# Designing a minibinder against the toxin CcdB

The site on CcdB, a toxin from Alphaproteobacteria, posed a mixed chemical problem. Its strands and loops set leucines and prolines beside acidic side chains and polar backbone, so a helical binder had to cover greasy surface without leaving polar groups buried and unpaired.

Target sequence: MPKFDVYRLQDGGGLVLDCQADLLSDFGTRFVVPLLSCGEAPKPVARLNPIFTIEGRDYVMLPQLAASIPSSELQLKVTSLRDHDLTVGNALDMLISGF

Starting 82-residue binder: SEGGEPSEEEQRRRVEEFLREFARLARKIARRRGVSPREAEIALAKHIKLNQAKIQLVRNASPAFVAMIRSIMLYSFAAFIQ

Predicted complex (target, then binder):
């Protein structure tokens, strides 16, 4: 399962970003970070909560709401954020290390 | 209605309703997985405790944000009881 893939959760759960290394694909779970549209998200914190345009709409990445979910829930791929790998990485580093 | 944030009472009501619905759905997942009622209640209490920060966001969240929090917590609960 590729890291940086974006999935739509069923039943109105919104978008999640897969933040787990490709090599760690045999656990049956993925470490995901929610993406919430800017009009519905809390105020973004610099570096922690970057904004991405997905299908013409702006979404806030919310690492502070990260979760491990079953891989079977990641069915509806929307796009990949691999071209933003440094920005995603910096957000995760901010969560984990504070800088 | 108000032009600002919900009252403290409304915020508490939102959290209570969220927890009631989350617990109902989490118990259904546990039953489908064959988890005993005793084990399910222990796991549910631990999961709620570990996710208090997410739960408190419900106090002032849009309906879409509440739905996202609920989905993430349910799916992580399903992973937690694996």
């Amino acid at each position: 399962m590729p890291k940086f893939d974006v999935y739509r959760l069923q039943d109105g759960g919104g978008l999640v970003l897969d933040c787990q290394a490709d090599l760690l694909s045999d656990f049956g779970t993925r470490f995901v970070v929610p993406l919430l549209s800017c009009g519905e998200a809390p105020k973004p914190v610099a570096r922690l909560n970057p904004i991405f345009t997905i299908e013409g709409r702006d979404y806030v990445m919310l690492p502070q709401l990260a979760a491990s979910i079953p891989s079977s829930e990641l069915q509806l791929k929307v796009t990949s954020l691999r071209d933003h790998d440094l920005t995603v990485g910096n957000a995760l580093d901010m969560l984990i290390s504070g800088f | 209605s108000e032009g600002g944030e919900p009252s403290e009472e409304e915020q508490r009501r939102r959290v209570e309703e969220f927890l009631r619905e989350f617990a109902r759905l989490a118990r259904k997942i546990a039953r489908r997985r064959g988890v005993s009622p005793r084990e399910a209640e222990i796991a549910l209490a631990k999961h709620i405790k570990l996710n208090q920060a997410k739960i408190q966001l419900v106090r002032n969240a849009s309906p879409a944000f509440v739905a996202m929090i609920r989905s993430i917590m349910l799916y992580s609960f399903a992973a937690f009881i694996q």

All structures and outcomes here were computational predictions, not experimental measurements. Each variant was compared with its parent, the design with the best computed result up to that point.

## 1. Positions 54, 64, 68 and 72

Changing the binder's lysine 54 to arginine, alanine 64 to serine, methionine 68 to phenylalanine and isoleucine 72 to asparagine scored below the starting design. Position 54 lay in helix 2 and the others in helix 3. Neither design could be placed reliably on CcdB, so contacts could not explain the difference.

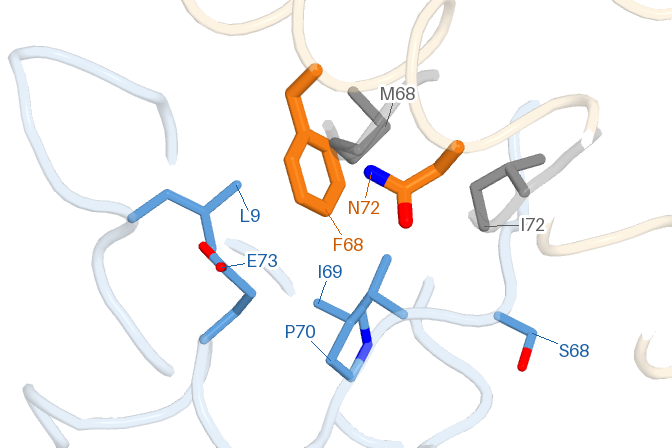
Methionine 68 to phenylalanine and isoleucine 72 to asparagine, with the old binder laid onto the new pose, old side chains gray, new ones orange, and target residues including Leu9, Ile69 and Glu73 blue. Only one of the repeated predictions is pictured each time, with dashes for its possible hydrogen bonds; the discussion ignores those that don't recur across predictions.

## 2. Positions 28, 56, 68 and 75

The combination of lysine 28 to glutamate, glutamine 56 to glutamate, methionine 68 to leucine and tyrosine 75 to arginine scored far above the start and became the parent. A well-defined complex emerged. In helix 3, Leu68 nestled against target Pro34, Leu36 and Leu65. Arg75 lay along target Leu9, Ile69 and Glu73, forming a salt bridge with that glutamate and a hydrogen bond to the backbone of target Gln10.

Leucine suited the apolar patch, while arginine offered both a greasy stem and a charged tip. Neither new glutamate made a lasting contact, so the helix 3 pair seemed the likelier cause, although no substitution was isolated.

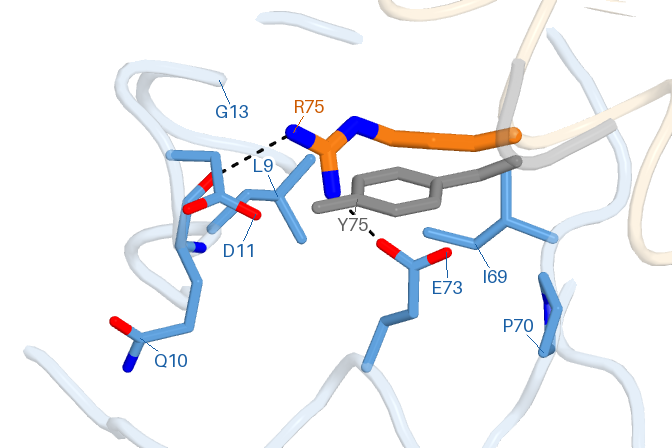
Tyrosine 75 to arginine beside target Leu9, Gln10, Ile69 and Glu73.

## 3. Positions 1, 65, 69 and 80

A variant with serine 1 to asparagine, phenylalanine 65 to glutamate, isoleucine 69 to threonine and phenylalanine 80 to leucine was strongly disfavored. It lost any reliable placement. In the parent, Phe65 had covered target Leu36, Pro42, Leu62 and Leu65, and binder Ile69 had also met that last leucine. The other two positions had no stable contacts. Putting a carboxylate into this hydrophobic cluster was the most plausible cost.

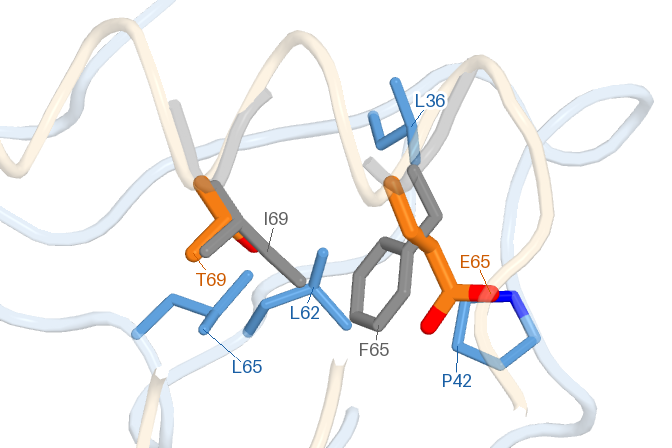
Phenylalanine 65 to glutamate and isoleucine 69 to threonine, with target Leu36, Pro42, Leu62 and Leu65.

## 4. Positions 72 and 78

Isoleucine 72 to valine with alanine 78 to valine scored far below the parent, leaving the binding mode uncertain. Ile72 had rested on target Pro34 and Ala67, while Ala78 had only grazed target Pro70. Shortening the first may have loosened the packing, or the second valine, a poorer helix former than alanine, may have unsettled helix 3.

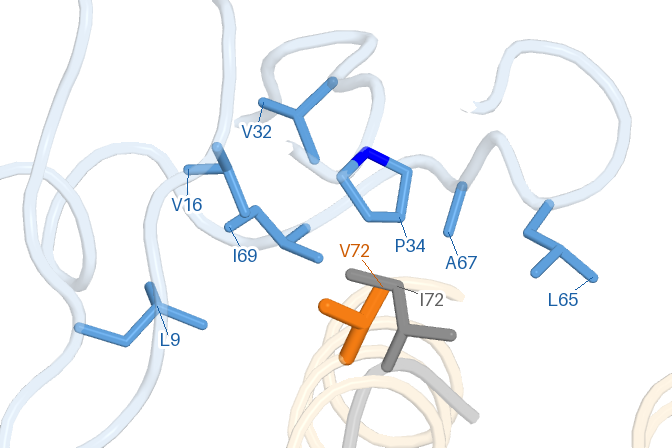
Isoleucine 72 to valine among target Pro34, Leu65 and Ala67.

## 5. Positions 54 and 64

The pairing of lysine 54 to aspartate and alanine 64 to leucine was heavily disfavored by the calculation, which found no convincing complex. Lys54 had lain across target Leu65 and hydrogen-bonded to the backbone of target Ala66, and Ala64 had sat against target Glu40. Aspartate lacked lysine's reach and donor group, and leucine may have been too bulky.

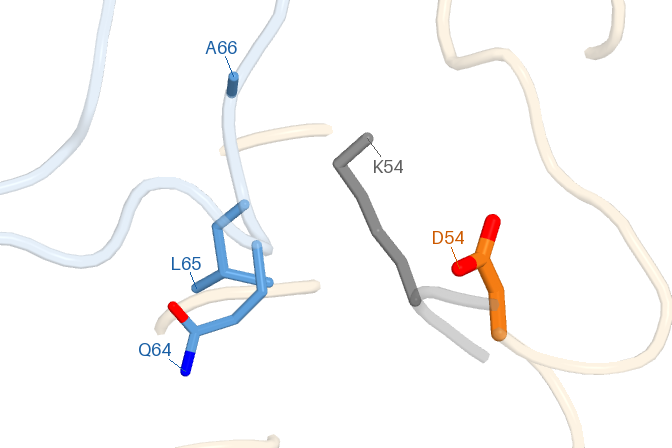
Lysine 54 to aspartate, laid onto the parent's pose beside target Gln64, Leu65 and Ala66.

## 6. Positions 54 and 64

Changing both lysine 54 and alanine 64 to histidine scored far below the parent. The binder's position again became uncertain. Histidine could donate a hydrogen bond, but its short, rigid side chain probably could not follow lysine's path to target Ala66. The second ring may also have crowded target Glu40.

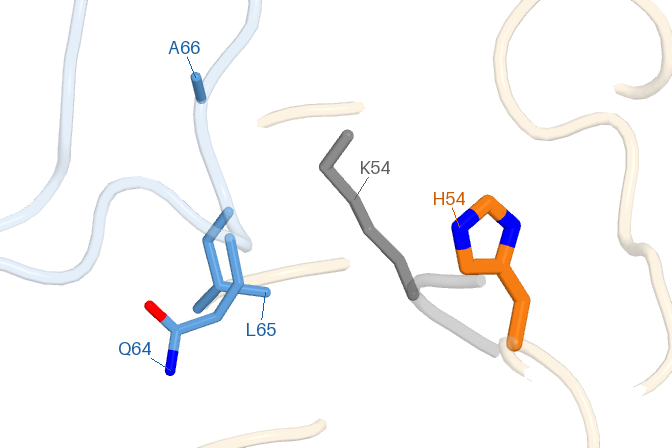
Lysine 54 to histidine, laid onto the parent's pose near target Gln64, Leu65 and Ala66.

## 7. Positions 28 and 82

Glutamate 28 to arginine with glutamine 82 to serine was strongly disfavored. The terminal Gln82 had hydrogen-bonded to the backbone of target Gly28, whereas serine found no steady partner. Binder Ile72 also lost its contact with target Ala67. Position 28 in helix 1 stayed off the interface, but its charge reversal could have acted indirectly, so the cause remained unresolved.

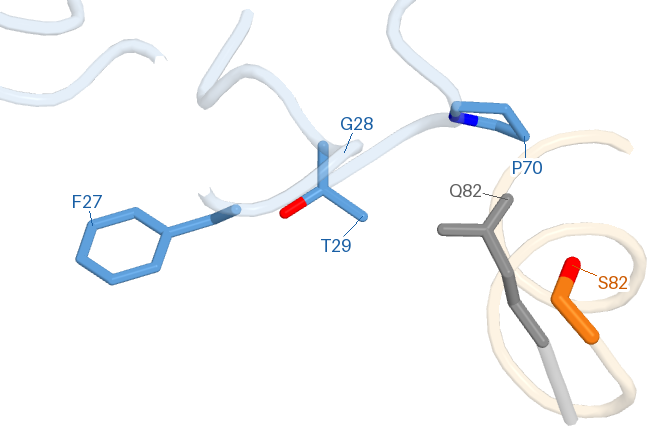
Glutamine 82 to serine near target Phe27, Gly28 and Thr29.

## 8. Positions 54 and 69

With lysine 54 to tyrosine and isoleucine 69 to leucine, the variant scored far below the parent and could not be positioned with confidence. Both original side chains had leaned on target Leu65. A stiff ring probably could not reproduce lysine's backbone hydrogen bond, though the altered branching at binder position 69 may also have mattered.

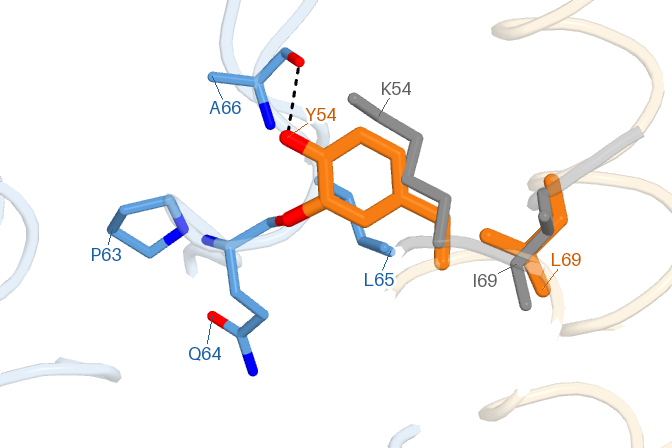
Lysine 54 to tyrosine and isoleucine 69 to leucine around target Gln64, Leu65 and Ala66.

## 9. Positions 25 and 65

Leucine 25 to glutamine with phenylalanine 65 to tyrosine was favored, and both were carried forward. Tyr65 kept an aromatic ring against target Pro42, Leu62 and Leu65 but gave up target Leu36. Position 25, in helix 1, had no persistent contact before or after. The patch evidently tolerated a hydroxyl, but the contacts did not explain the gain.

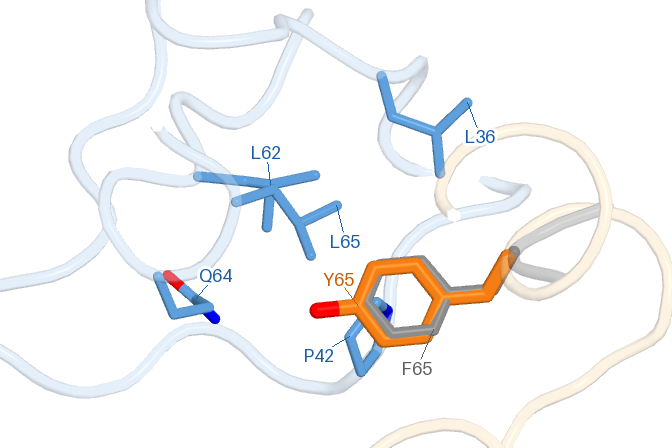
Phenylalanine 65 to tyrosine with target Leu36, Pro42, Leu62 and Leu65.

## 10. Positions 54 and 62

Lysine 54 to methionine plus serine 62 to arginine scored far below the new parent. Methionine preserved the packing on target Leu65 but lost the hydrogen bond to target Ala66. In the binder's loop, Ser62 had brushed target Glu40, and Arg62 instead bonded to the backbone of target Gly39. This suggested that lysine's amino group mattered beyond its packing, although the arginine could have carried its own cost.

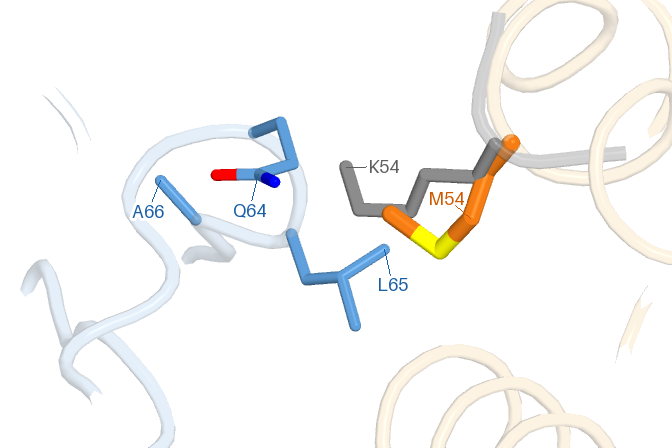
Lysine 54 to methionine beside target Gln64, Leu65 and Ala66.

## 11. Positions 57, 64, 65 and 75

Together, leucine 57 to alanine, alanine 64 to leucine, tyrosine 65 to arginine and arginine 75 to isoleucine were heavily disfavored. No dependable complex remained. The substitutions trimmed the side chain that had met target Gln64, added bulk by target Glu40, put a charge where the aromatic ring had been, and removed the salt-bridge partner of target Glu73. Any of these could have contributed.

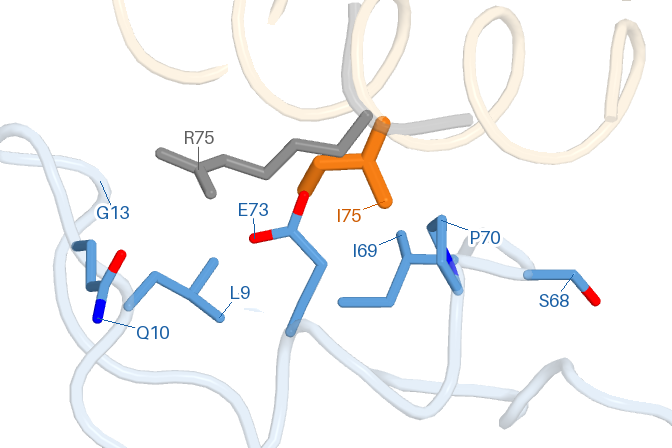
Arginine 75 to isoleucine, laid onto the parent's pose near target Leu9, Gln10, Ile69 and Glu73.

## 12. Positions 16 and 65

Glutamate 16 to arginine with tyrosine 65 to phenylalanine scored below the parent. Either ring touched target Pro42, Leu62 and Leu65, and position 16 in helix 1 stayed out of steady contact. Nothing in the contacts accounted for the drop.

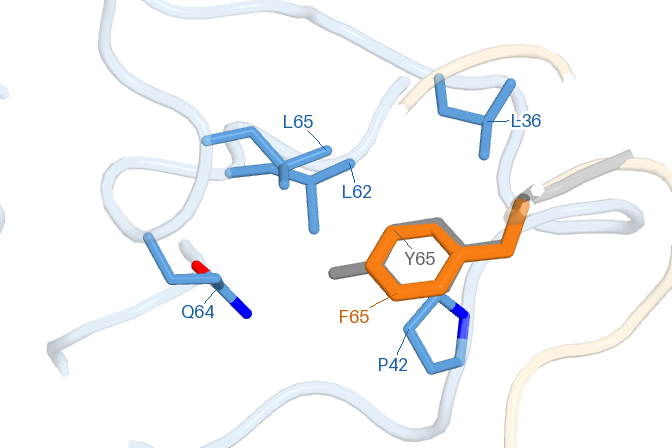
Tyrosine 65 to phenylalanine with target Pro42, Leu62 and Leu65.

## 13. Positions 2 and 65

Glutamate 2 to proline with tyrosine 65 to phenylalanine was likewise disfavored. The ring's partners were unchanged, and position 2 in the opening loop had none. The shared substitution hinted at a preference for tyrosine in this setting, without isolating it.

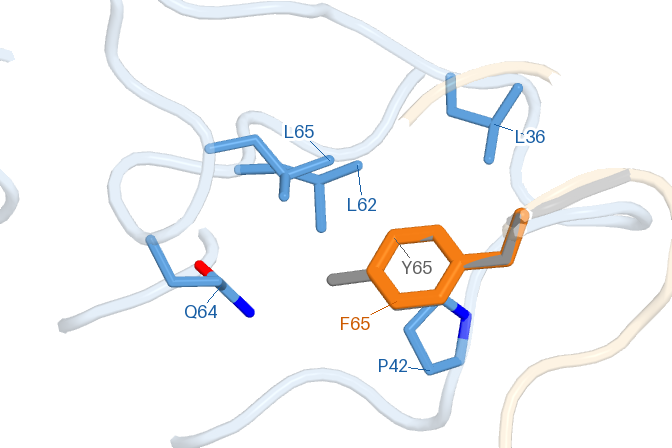
Tyrosine 65 to phenylalanine amid target Leu36, Pro42, Leu62 and Leu65.

## 14. Positions 54, 65, 67 and 68

A variant carrying lysine 54 to alanine, tyrosine 65 to methionine, alanine 67 to arginine and leucine 68 to methionine scored far below the parent. Ala54 scarcely reached target Leu65 and made no bond to target Ala66. Met65 exchanged target Leu62 for Leu36, Met68 retained only target Pro34, and Arg67 skimmed target Glu40.

Elsewhere, binder Ser71 gained packing and a backbone hydrogen bond at target Gly13, Arg75 added packing on target Glu73, and Gln82 released target Gly28. The thinner coverage around target Leu65 and the lost bonds plausibly outweighed the gains.

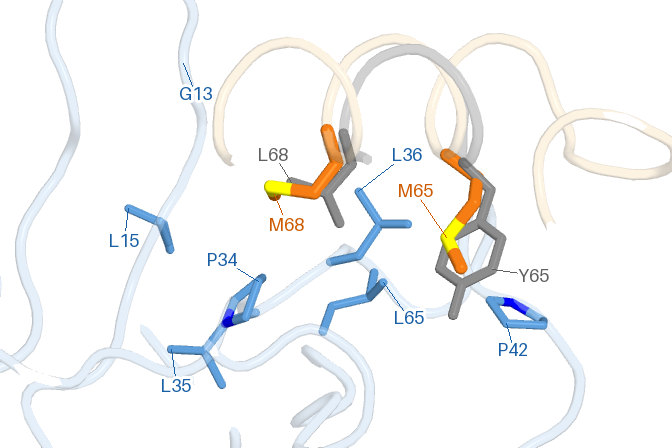
Leucine 68 to methionine and tyrosine 65 to methionine, with target Pro34, Leu36, Pro42 and Leu65.

## 15. Positions 76 and 82

Serine 76 to glycine with glutamine 82 to leucine was strongly disfavored. Ser76 had lightly touched target Ala67, Ser68 and Ile69, and glycine grazed only the last two. Leu82 traded the hydrogen bond to target Gly28 for glancing contact with it and target Thr29. That loss may have contributed, as may glycine's tendency to weaken a helix.

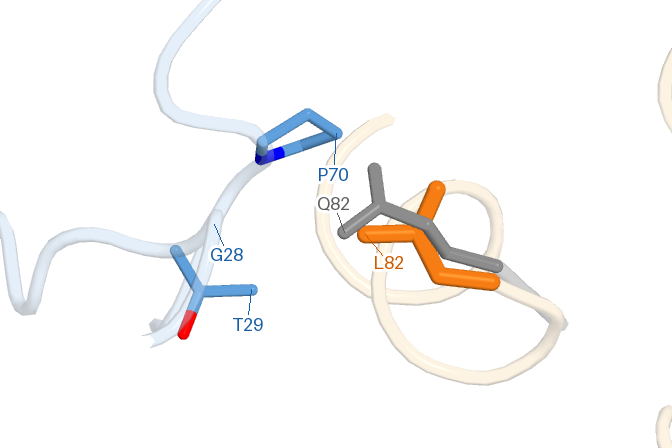
Glutamine 82 to leucine near target Gly28, Thr29 and Pro70.

## 16. Positions 65 and 69

Tyrosine 65 to phenylalanine with isoleucine 69 to threonine scored above the parent and was kept. Phe65 now reached target Leu36 as well as Pro42, Leu62 and Leu65, and Thr69 maintained the contact with target Leu65. Ser71 gained packing and a backbone hydrogen bond at target Gly13, and Arg75 added packing on target Glu73. Gln82 lost its bond to target Gly28, which was therefore dispensable here.

Since phenylalanine had appeared in the disfavored variants 12 and 13, the smaller threonine may have let helix 3 settle differently. Its acceptance also pointed toward Glu65 as the likelier problem in variant 3.

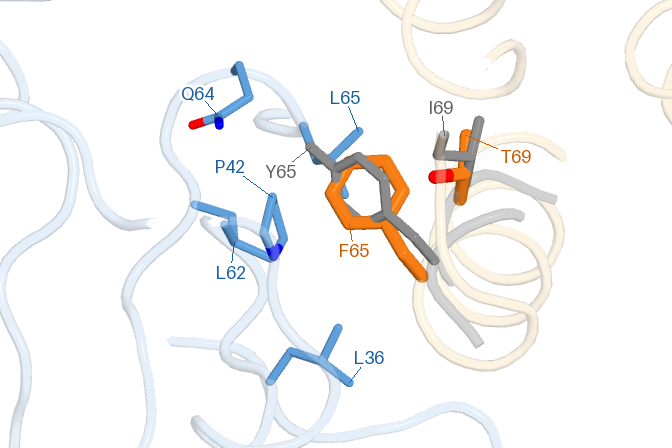
Tyrosine 65 to phenylalanine and isoleucine 69 to threonine, with target Leu36, Pro42, Leu62 and Leu65.

## What the predictions favored

Variant 16 was the best overall, scoring far above the start with a confidently modelled interface. It carried Gln25, Glu28, Glu56, Leu68, Thr69 and Arg75, with the original Phe65 restored.

Final sequence: SEGGEPSEEEQRRRVEEFLREFARQAREIARRRGVSPREAEIALAKHIKLNQAKIELVRNASPAFVALTRSIMLRSFAAFIQ

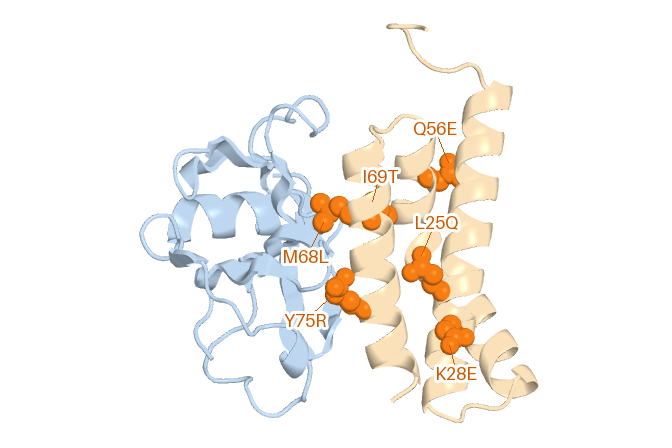
The final complex, with the target pale blue, the binder pale orange and side chains that differ from the start as orange spheres.

The predictions favored a largely apolar face on helix 3 over the target's leucines and prolines: an aromatic ring at binder position 65, leucine at 68 and isoleucine at 72, with threonine at 69 when the ring was phenylalanine. Leu57 in helix 2 and the small Ala64 and Ala79 extended the packing.

Around that face they favored long, basic side chains that could both pack and donate hydrogen bonds, namely Lys54 at target Leu65 and Ala66, and Arg75 at target Gln10 and Glu73. Ser62 and Ser71 added bonds to the backbone of target Glu40 and Gly13.

Because substitutions always came in groups, the cautions remained inferences. The calculations argued against replacing the binder's Lys54 or Arg75, putting a charge at 65, enlarging Ala64, or introducing valines at 72 and 78 or glycine at 76.